# Minibinder variants against a bacterial family 2 glycosyl transferase

Target sequence: MFQGHTISVVLPAYNEEDGLPITLRDMPGCVDEVIVVDNNSKDRTAEVARAFGAMVVTEYTQGYGAAYKAGFRAATGDIIVTMDADGTYPRTFIPVLLDVMLDEGLDFVSCDRTGHKKETSSALRLFGNWVLNQAMMILFLIRLRDSQSGMWVFRRALLEHMDLSSDGMALSEEIKIEAFTRPGVNARELPIYYRPRVGESKLNLWHDGFYNLWFLVQKRFRGLLNPQPAVHLPRLVGKAAAAPVEREIA

Starting binder sequence: QPKRPLTPEEIARLEAARQRYKAAYKEMAKYWEAGDKEGSDKYMPKVGRYRDARDDLKRELNQ

Structure prediction before any mutation:
Amino acid sequence: MFQGHTISVVLPAYNEEDGLPITLRDMPGCVDEVIVVDNNSKDRTAEVARAFGAMVVTEYTQGYGAAYKAGFRAATGDIIVTMDADGTYPRTFIPVLLDVMLDEGLDFVSCDRTGHKKETSSALRLFGNWVLNQAMMILFLIRLRDSQSGMWVFRRALLEHMDLSSDGMALSEEIKIEAFTRPGVNARELPIYYRPRVGESKLNLWHDGFYNLWFLVQKRFRGLLNPQPAVHLPRLVGKAAAAPVEREIA
Amino acid sequence: QPKRPLTPEEIARLEAARQRYKAAYKEMAKYWEAGDKEGSDKYMPKVGRYRDARDDLKRELNQ
């Protein structure tokens, strides 16, 4: 619990038996619920997640977006925090991101992965990410430094107002479009220090890059045809709790 | 072990450590927002030191 709000962490996982211990170890004390979405793994992913006390949800539909949406349906916290289960996202930033979120009355935070580009990304991947960032700016007037980040901090109540259609990698872009273009939603990008991944990415950069770019075009046209109303959520406030220990220790 | 109740002084020490950590993060984020990568990279170690100081205080207070 953080300043009177419950916190759910949602982790999509596919064959992450080795990354999960790193990700789940030393989870901040403010986290009330950890949901690991096992995307039909063939290894010990689900077993390892349960051993660390996480709630396991199995999603048989293969896909990043399908896994996240399954985790979002299971989440009960007031605030959802997302990250990949590979040990690269800094869980230690969760308390300070929550603190800034409440101070500024934010409804959605997307994290910019600082340091990521130094050690783990090919020049082709960096260019592909730059192209997708430009497409986000041109099509949606969204200025993000990292449109591909999987670390988000947002109010669970926003999900009732979002149209999240992608079951694939494009969900990362789609949720940011929904948050950053929706009138009445207070969305911001904040920096985190991202430790480089040791190992290879299994992405097909040309096929997945083209699909993601085409998805953005389709999403733009749907938005023109079906404009969405403003969201009116009461501002989250930090509760001056009789238990300031929970607030400070988180 | 179960967490113990903290004294008002111990609560104030933890709150001060939290505020210093938050202030260091916000200062780093200002450099990042301005596009000053060199400034944000210079400040990131300070953010780490304040986080570690908060975590050390939590261990000292058995929290």

Nothing here was measured experimentally; all structures and binding effects are computational predictions.

## 1. A34W

Binder A34, on helix 1, only grazed target R145. Replacing it with tryptophan was predicted to impair binding severely. The variant could not be placed reliably on the target, perhaps because a bulky ring did not fit there. The starting design remained the template.

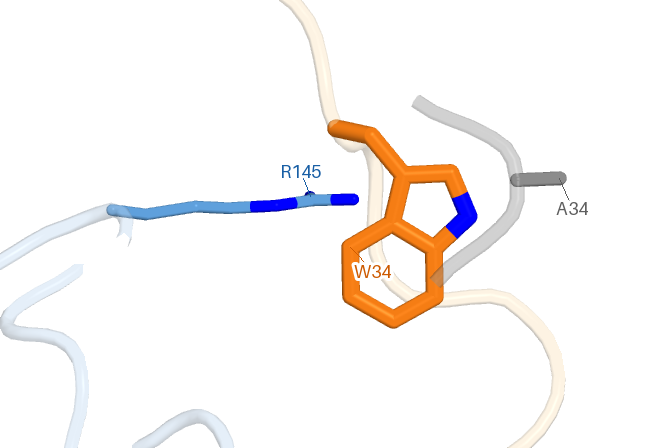
A34W overlaid on the template's pose beside target R145, with the old side chain gray, the new one orange and target residues blue. The close-ups each come from a single predicted structure, whose polar contacts are dashed; some don't hold up in repeat predictions, and the text doesn't count them.

## 2. K22G and K26E

Both helix 1 lysines formed salt bridges with target D103; K22 also paired with target D99, and K26 lay against target V100. The double mutant was a far poorer predicted binder and was dropped. It had no dependable pose. Losing positive charge beside an acidic patch and loosening the helix with glycine were both plausible causes.

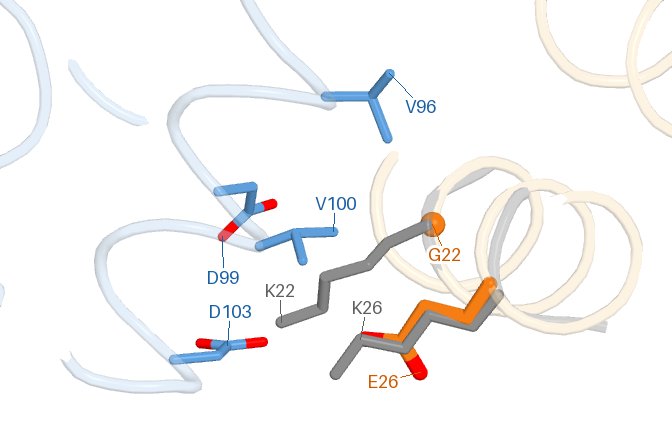
K22G and K26E overlaid on the template's pose, with target V96, D99, V100 and D103.

## 3. W32E and Q63M

Binder W32 hydrogen-bonded to target D112 and nestled against R145 and E189 through P191, while the binder's terminal Q63 had no lasting contact. Together the mutations were predicted to weaken binding greatly, and neither was kept. No reliable complex emerged. A carboxylate in place of the indole near target D112 was the likelier cause, although it was not tested alone.

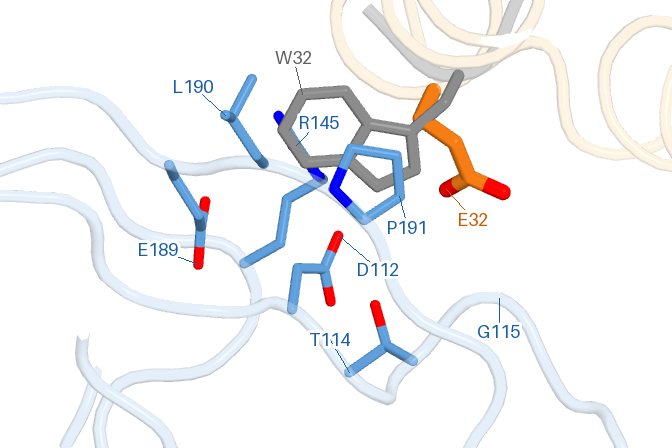
W32E among target D112, R145, E189, L190 and P191.

## 4. G48L and D55Y

Neither G48 nor D55, both on binder helix 2, touched the target consistently. This pair of mutations was predicted to improve binding and entered the template. L48 settled against target F93 and Y193, and Y55 against target T92. The pose shifted, and binder K22 lost its salt bridge to target D99. The added nonpolar contact probably outweighed that loss, but neither mutation could be credited separately.

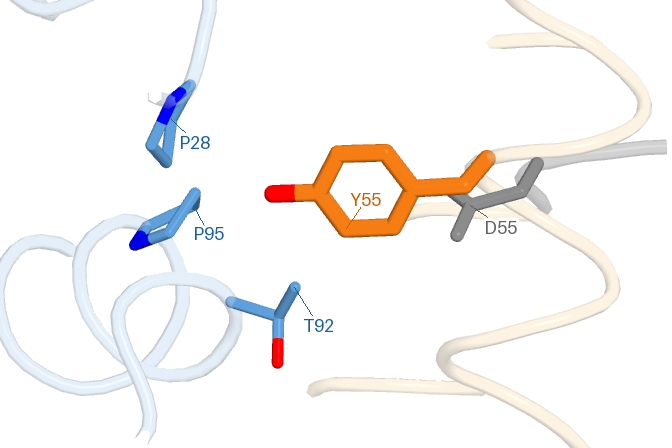
D55Y with target P28, T92 and P95.

## 5. K22A

In the new template, binder K22 rested on target D99 and formed a salt bridge with D103. Alanine left predicted binding about the same and was not adopted. A22 only brushed target V96 and D99, but the binder moved and its K26 paired with D99, which may have compensated. The side chain of K22 was therefore dispensable, at least in this template.

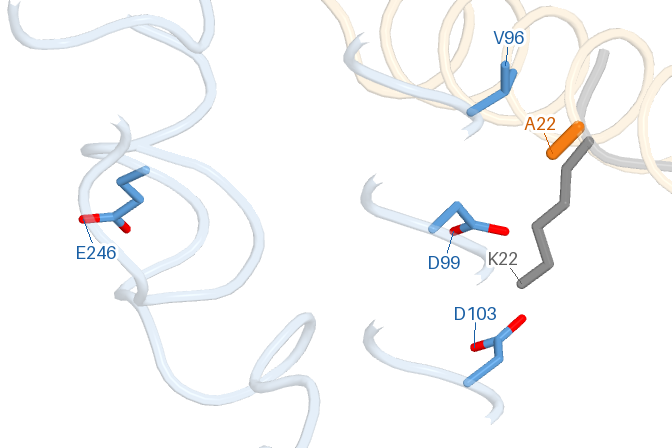
K22A with target V96, D99 and D103.

## 6. Y25F

Binder Y25, on helix 1, lay across target V96, V100 and P191 and hydrogen-bonded to the P191 backbone. Removing its hydroxyl made little difference to predicted binding, so tyrosine stayed. F25 kept the nonpolar contacts and added target F93 and L190, suggesting that the ring mattered more than the hydrogen bond.

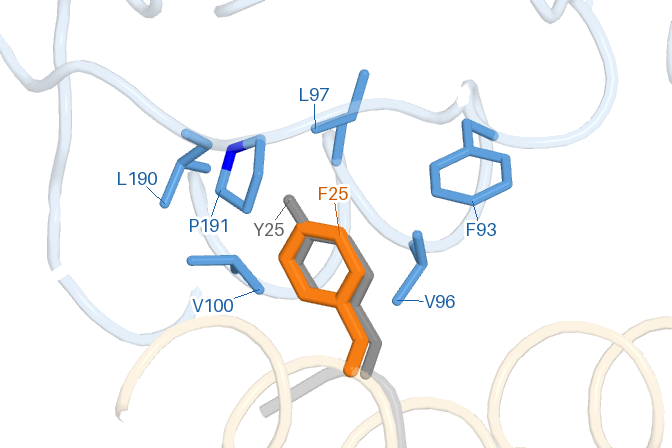
Y25F with target F93, V96, V100, L190 and P191.

## 7. Y55D and N62Q

Binder Y55 leaned on target T92, whereas N62, near the binder's C terminus, had no stable partner. The variant was inferior by the score and was set aside. Neither new residue held a contact with the target. Loss of the tyrosine ring from T92 was the simplest explanation, though N62Q could not be excluded.

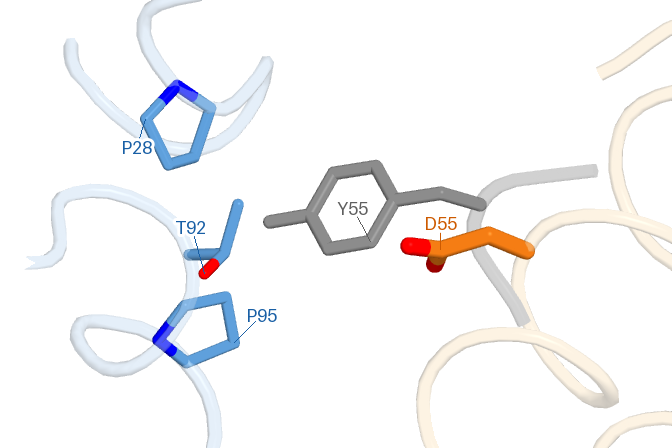
Y55D with target P28, T92 and P95.

## 8. V47W

V47, on binder helix 2, made only glancing contact with target F93. Tryptophan here was predicted to diminish binding, and the template kept valine. W47 did reach F93, but binder L48 lost its hold on both target F93 and Y193. The large ring seemingly gained its contact at the expense of a better placed neighbor.

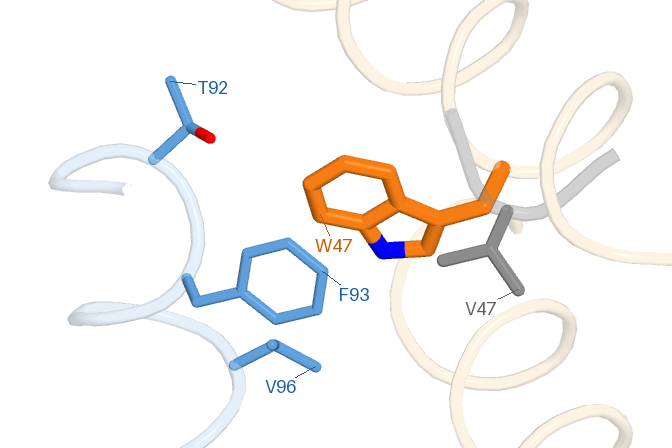
V47W with target T92, F93 and V96.

## 9. M44I

Binder M44, also on helix 2, sat against target Y193. The isoleucine variant was a poorer predicted binder and was not carried forward. I44 still met Y193, although the pose shifted. The contacts gave no clear cause; a stiffer, β-branched side chain may have fitted less easily than flexible methionine.

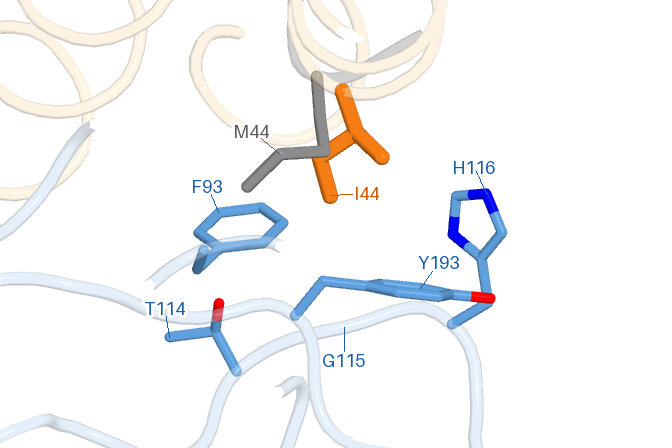
M44I with target F93, T114, G115, H116 and Y193.

## 10. W32F

The indole of binder W32 donated a hydrogen bond to target D112 and touched R145, E189 and P191. Phenylalanine was predicted to weaken binding, so the template was unchanged. F32 occupied much the same site but had no donor for D112, which probably accounted for part of the loss. Binder E33 also lost its backbone hydrogen bond to target R145, and binder Y55 came off target T92.

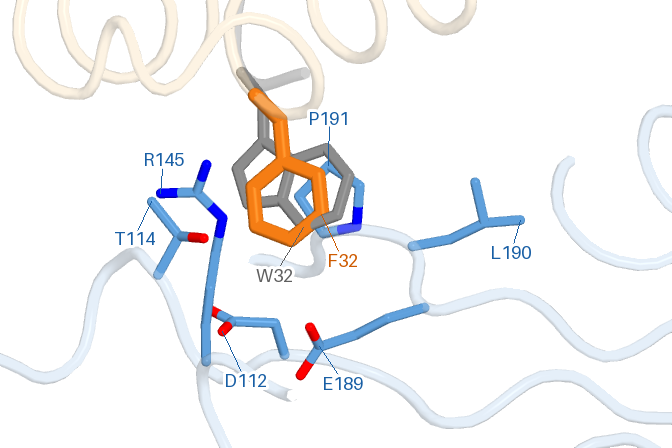
W32F with target D112, R145, E189, L190 and P191.

## 11. R54W

Binder R54, on helix 2, scarcely reached target P95. Mutation to tryptophan was predicted to strengthen binding, and this variant became the template. W54 made firmer contact with P95. A flat aromatic face suits the ring of a proline, which likely explained the gain.

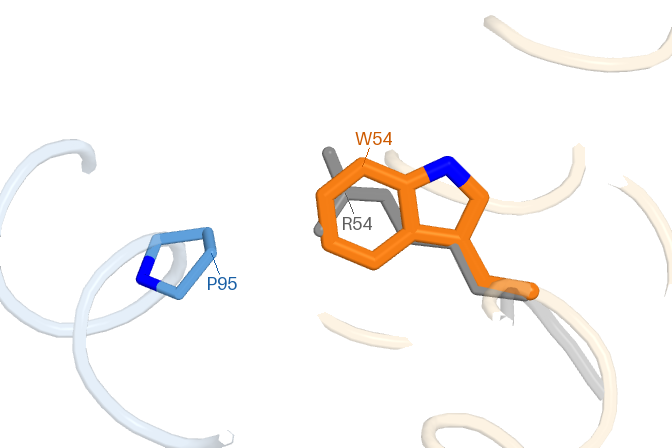
R54W beside target P95.

## 12. R51K

R51, on binder helix 2, hydrogen-bonded to target T92 and lay along T92 and F93. With lysine, predicted binding was essentially unchanged, and the mutation was not kept. K51 touched both residues without the hydrogen bond, while binder V47 gained contact with target F93. The aliphatic stem seemed to be the useful part of either side chain.

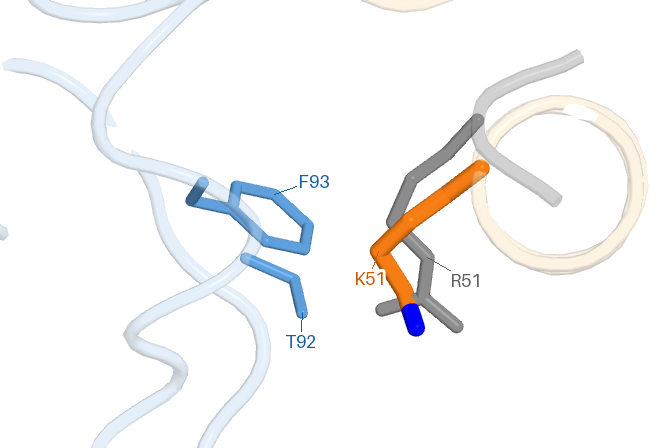
R51K with target T92 and F93.

## 13. W32R

Binder W32 still bonded to target D112 and covered R145 and E189 through P191. The arginine variant was about level with the template by the score and did not replace it. R32 formed a salt bridge with target D112 and touched T114, R145 and P191. That bridge may have offset both the like charge of target R145 and the loss of its backbone hydrogen bond with binder E33. Alongside steps 3 and 10, this suggested that the position needed a polar partner for D112.

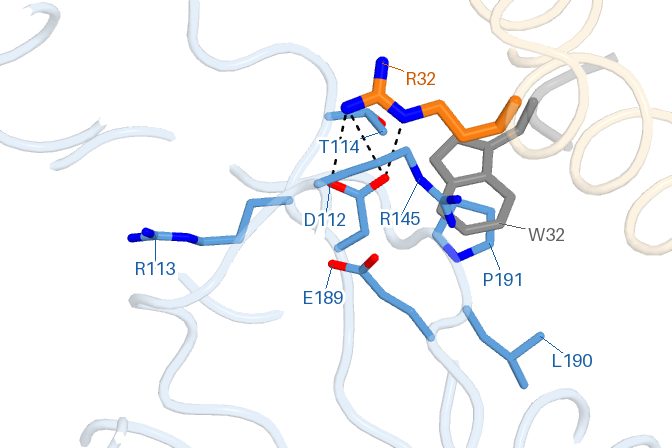
W32R with target D112, T114, R145 and P191.

## 14. R51L

The template still had R51 against target T92 and F93, with a hydrogen bond to T92. Leucine was predicted to boost binding and was carried forward. L51 retained both neighbors and added target V96, so a compact nonpolar side chain probably suited this patch better than either charged one. Binder Y21 switched its hydrogen bond from the target's T92 backbone to D99. The gain came even though binder K26 lost its salt bridge to target D103 and binder A29 parted from target P191.

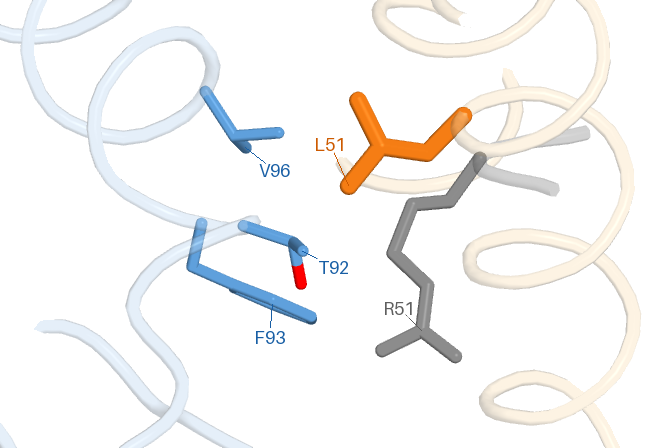
R51L with target T92, F93 and V96.

## 15. I11L

I11, early in binder helix 1, had no persistent target contact in this template. Leucine had no appreciable effect on predicted binding, and isoleucine was retained. L11 merely skimmed target P244, consistent with a position outside the main interface.

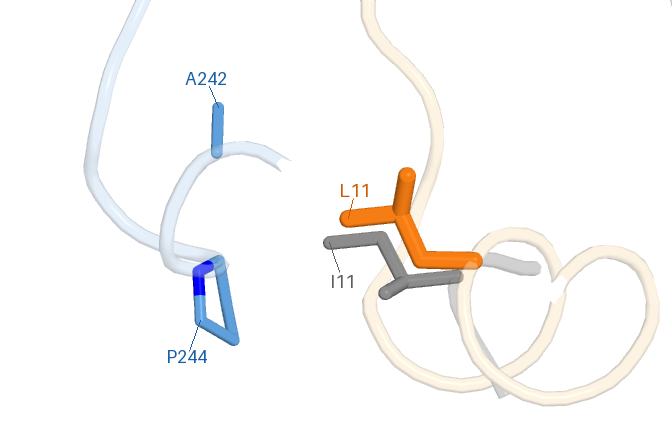
I11L with target A242 and P244.

## 16. L51P

Binder L51 covered target T92, F93 and V96. Proline made a far poorer predicted binder and was rejected. P51 touched only T92, and the pose shifted: binder M44 left target F93, and binder Y55 lost a hydrogen bond to the target's T92 backbone. Proline offered less reach and, lacking an amide hydrogen, probably distorted helix 2.

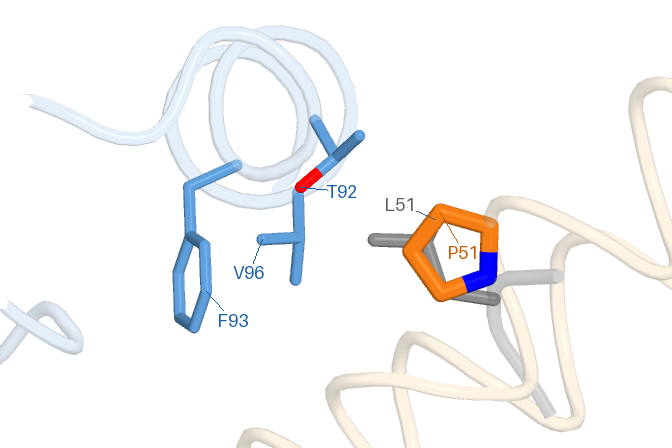
L51P with target T92, F93 and V96.

## 17. E33K and L51Y

Binder E33 formed a salt bridge with target R188 and a backbone hydrogen bond with R145, while binder L51 rested on target T92, F93 and V96. The two mutations were predicted to impair binding sharply, and the template stood. K33 kept the backbone bond but lost the salt bridge. Y51 met target T92 and P95 while leaving F93 and V96, and binder Y55 lost its contacts with T92. The charge reversal, the oversized ring or both could have been responsible.

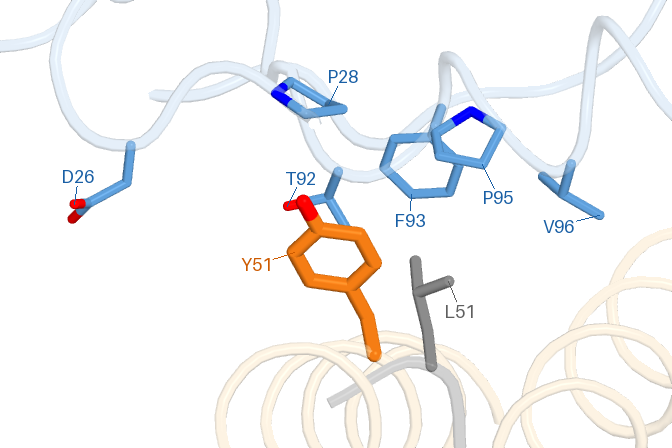
L51Y with target T92, F93, P95 and V96.

## The final design and what the predictions favor

The best design was the template from step 14, which carried G48L, R51L, R54W and D55Y, all on helix 2. It was a far better predicted binder than the start, and its interface was modelled with confidence.

Final binder sequence: QPKRPLTPEEIARLEAARQRYKAAYKEMAKYWEAGDKEGSDKYMPKVLRYLDAWYDLKRELNQ

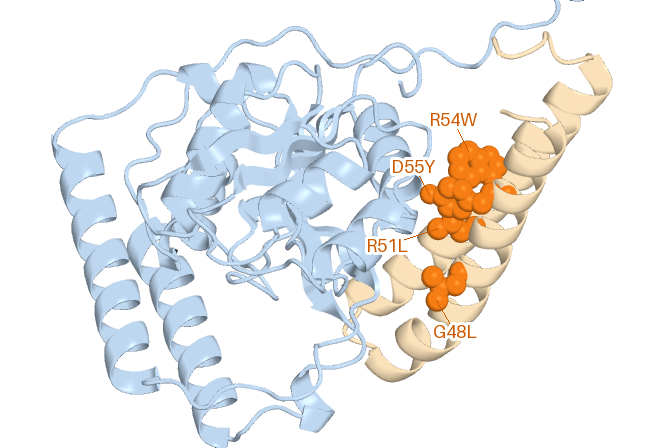
The final complex, with the target pale blue, the binder pale orange and side chains that differ from the start as orange spheres.

On helix 2, the predictions favor nonpolar and aromatic side chains sized to their sites. Binder M44 and L48 shared target F93 and Y193, and binder L51 spanned target T92, F93 and V96. Farther along, the binder's W54 and Y55 rings covered target P95 and T92, respectively.

On helix 1, they favor a ring at binder position 25, either tyrosine or phenylalanine, over target V96, V100 and P191. Position 32 did best with a large side chain able to bond to target D112, either tryptophan or arginine. Complementary polar groups surrounded these: binder R18, Y21 and K22 faced the target's acidic D99 and D103, and binder E33 paired with target R188, although K22 alone could be spared.

The predictions disfavor tryptophan at binder positions 34 and 47, isoleucine at 44, phenylalanine at 32 and proline at 51. Glycine at 22, glutamate at 26 or 32, lysine at 33, tyrosine at 51 and aspartate at 55 also warrant caution, though each was introduced only alongside another mutation.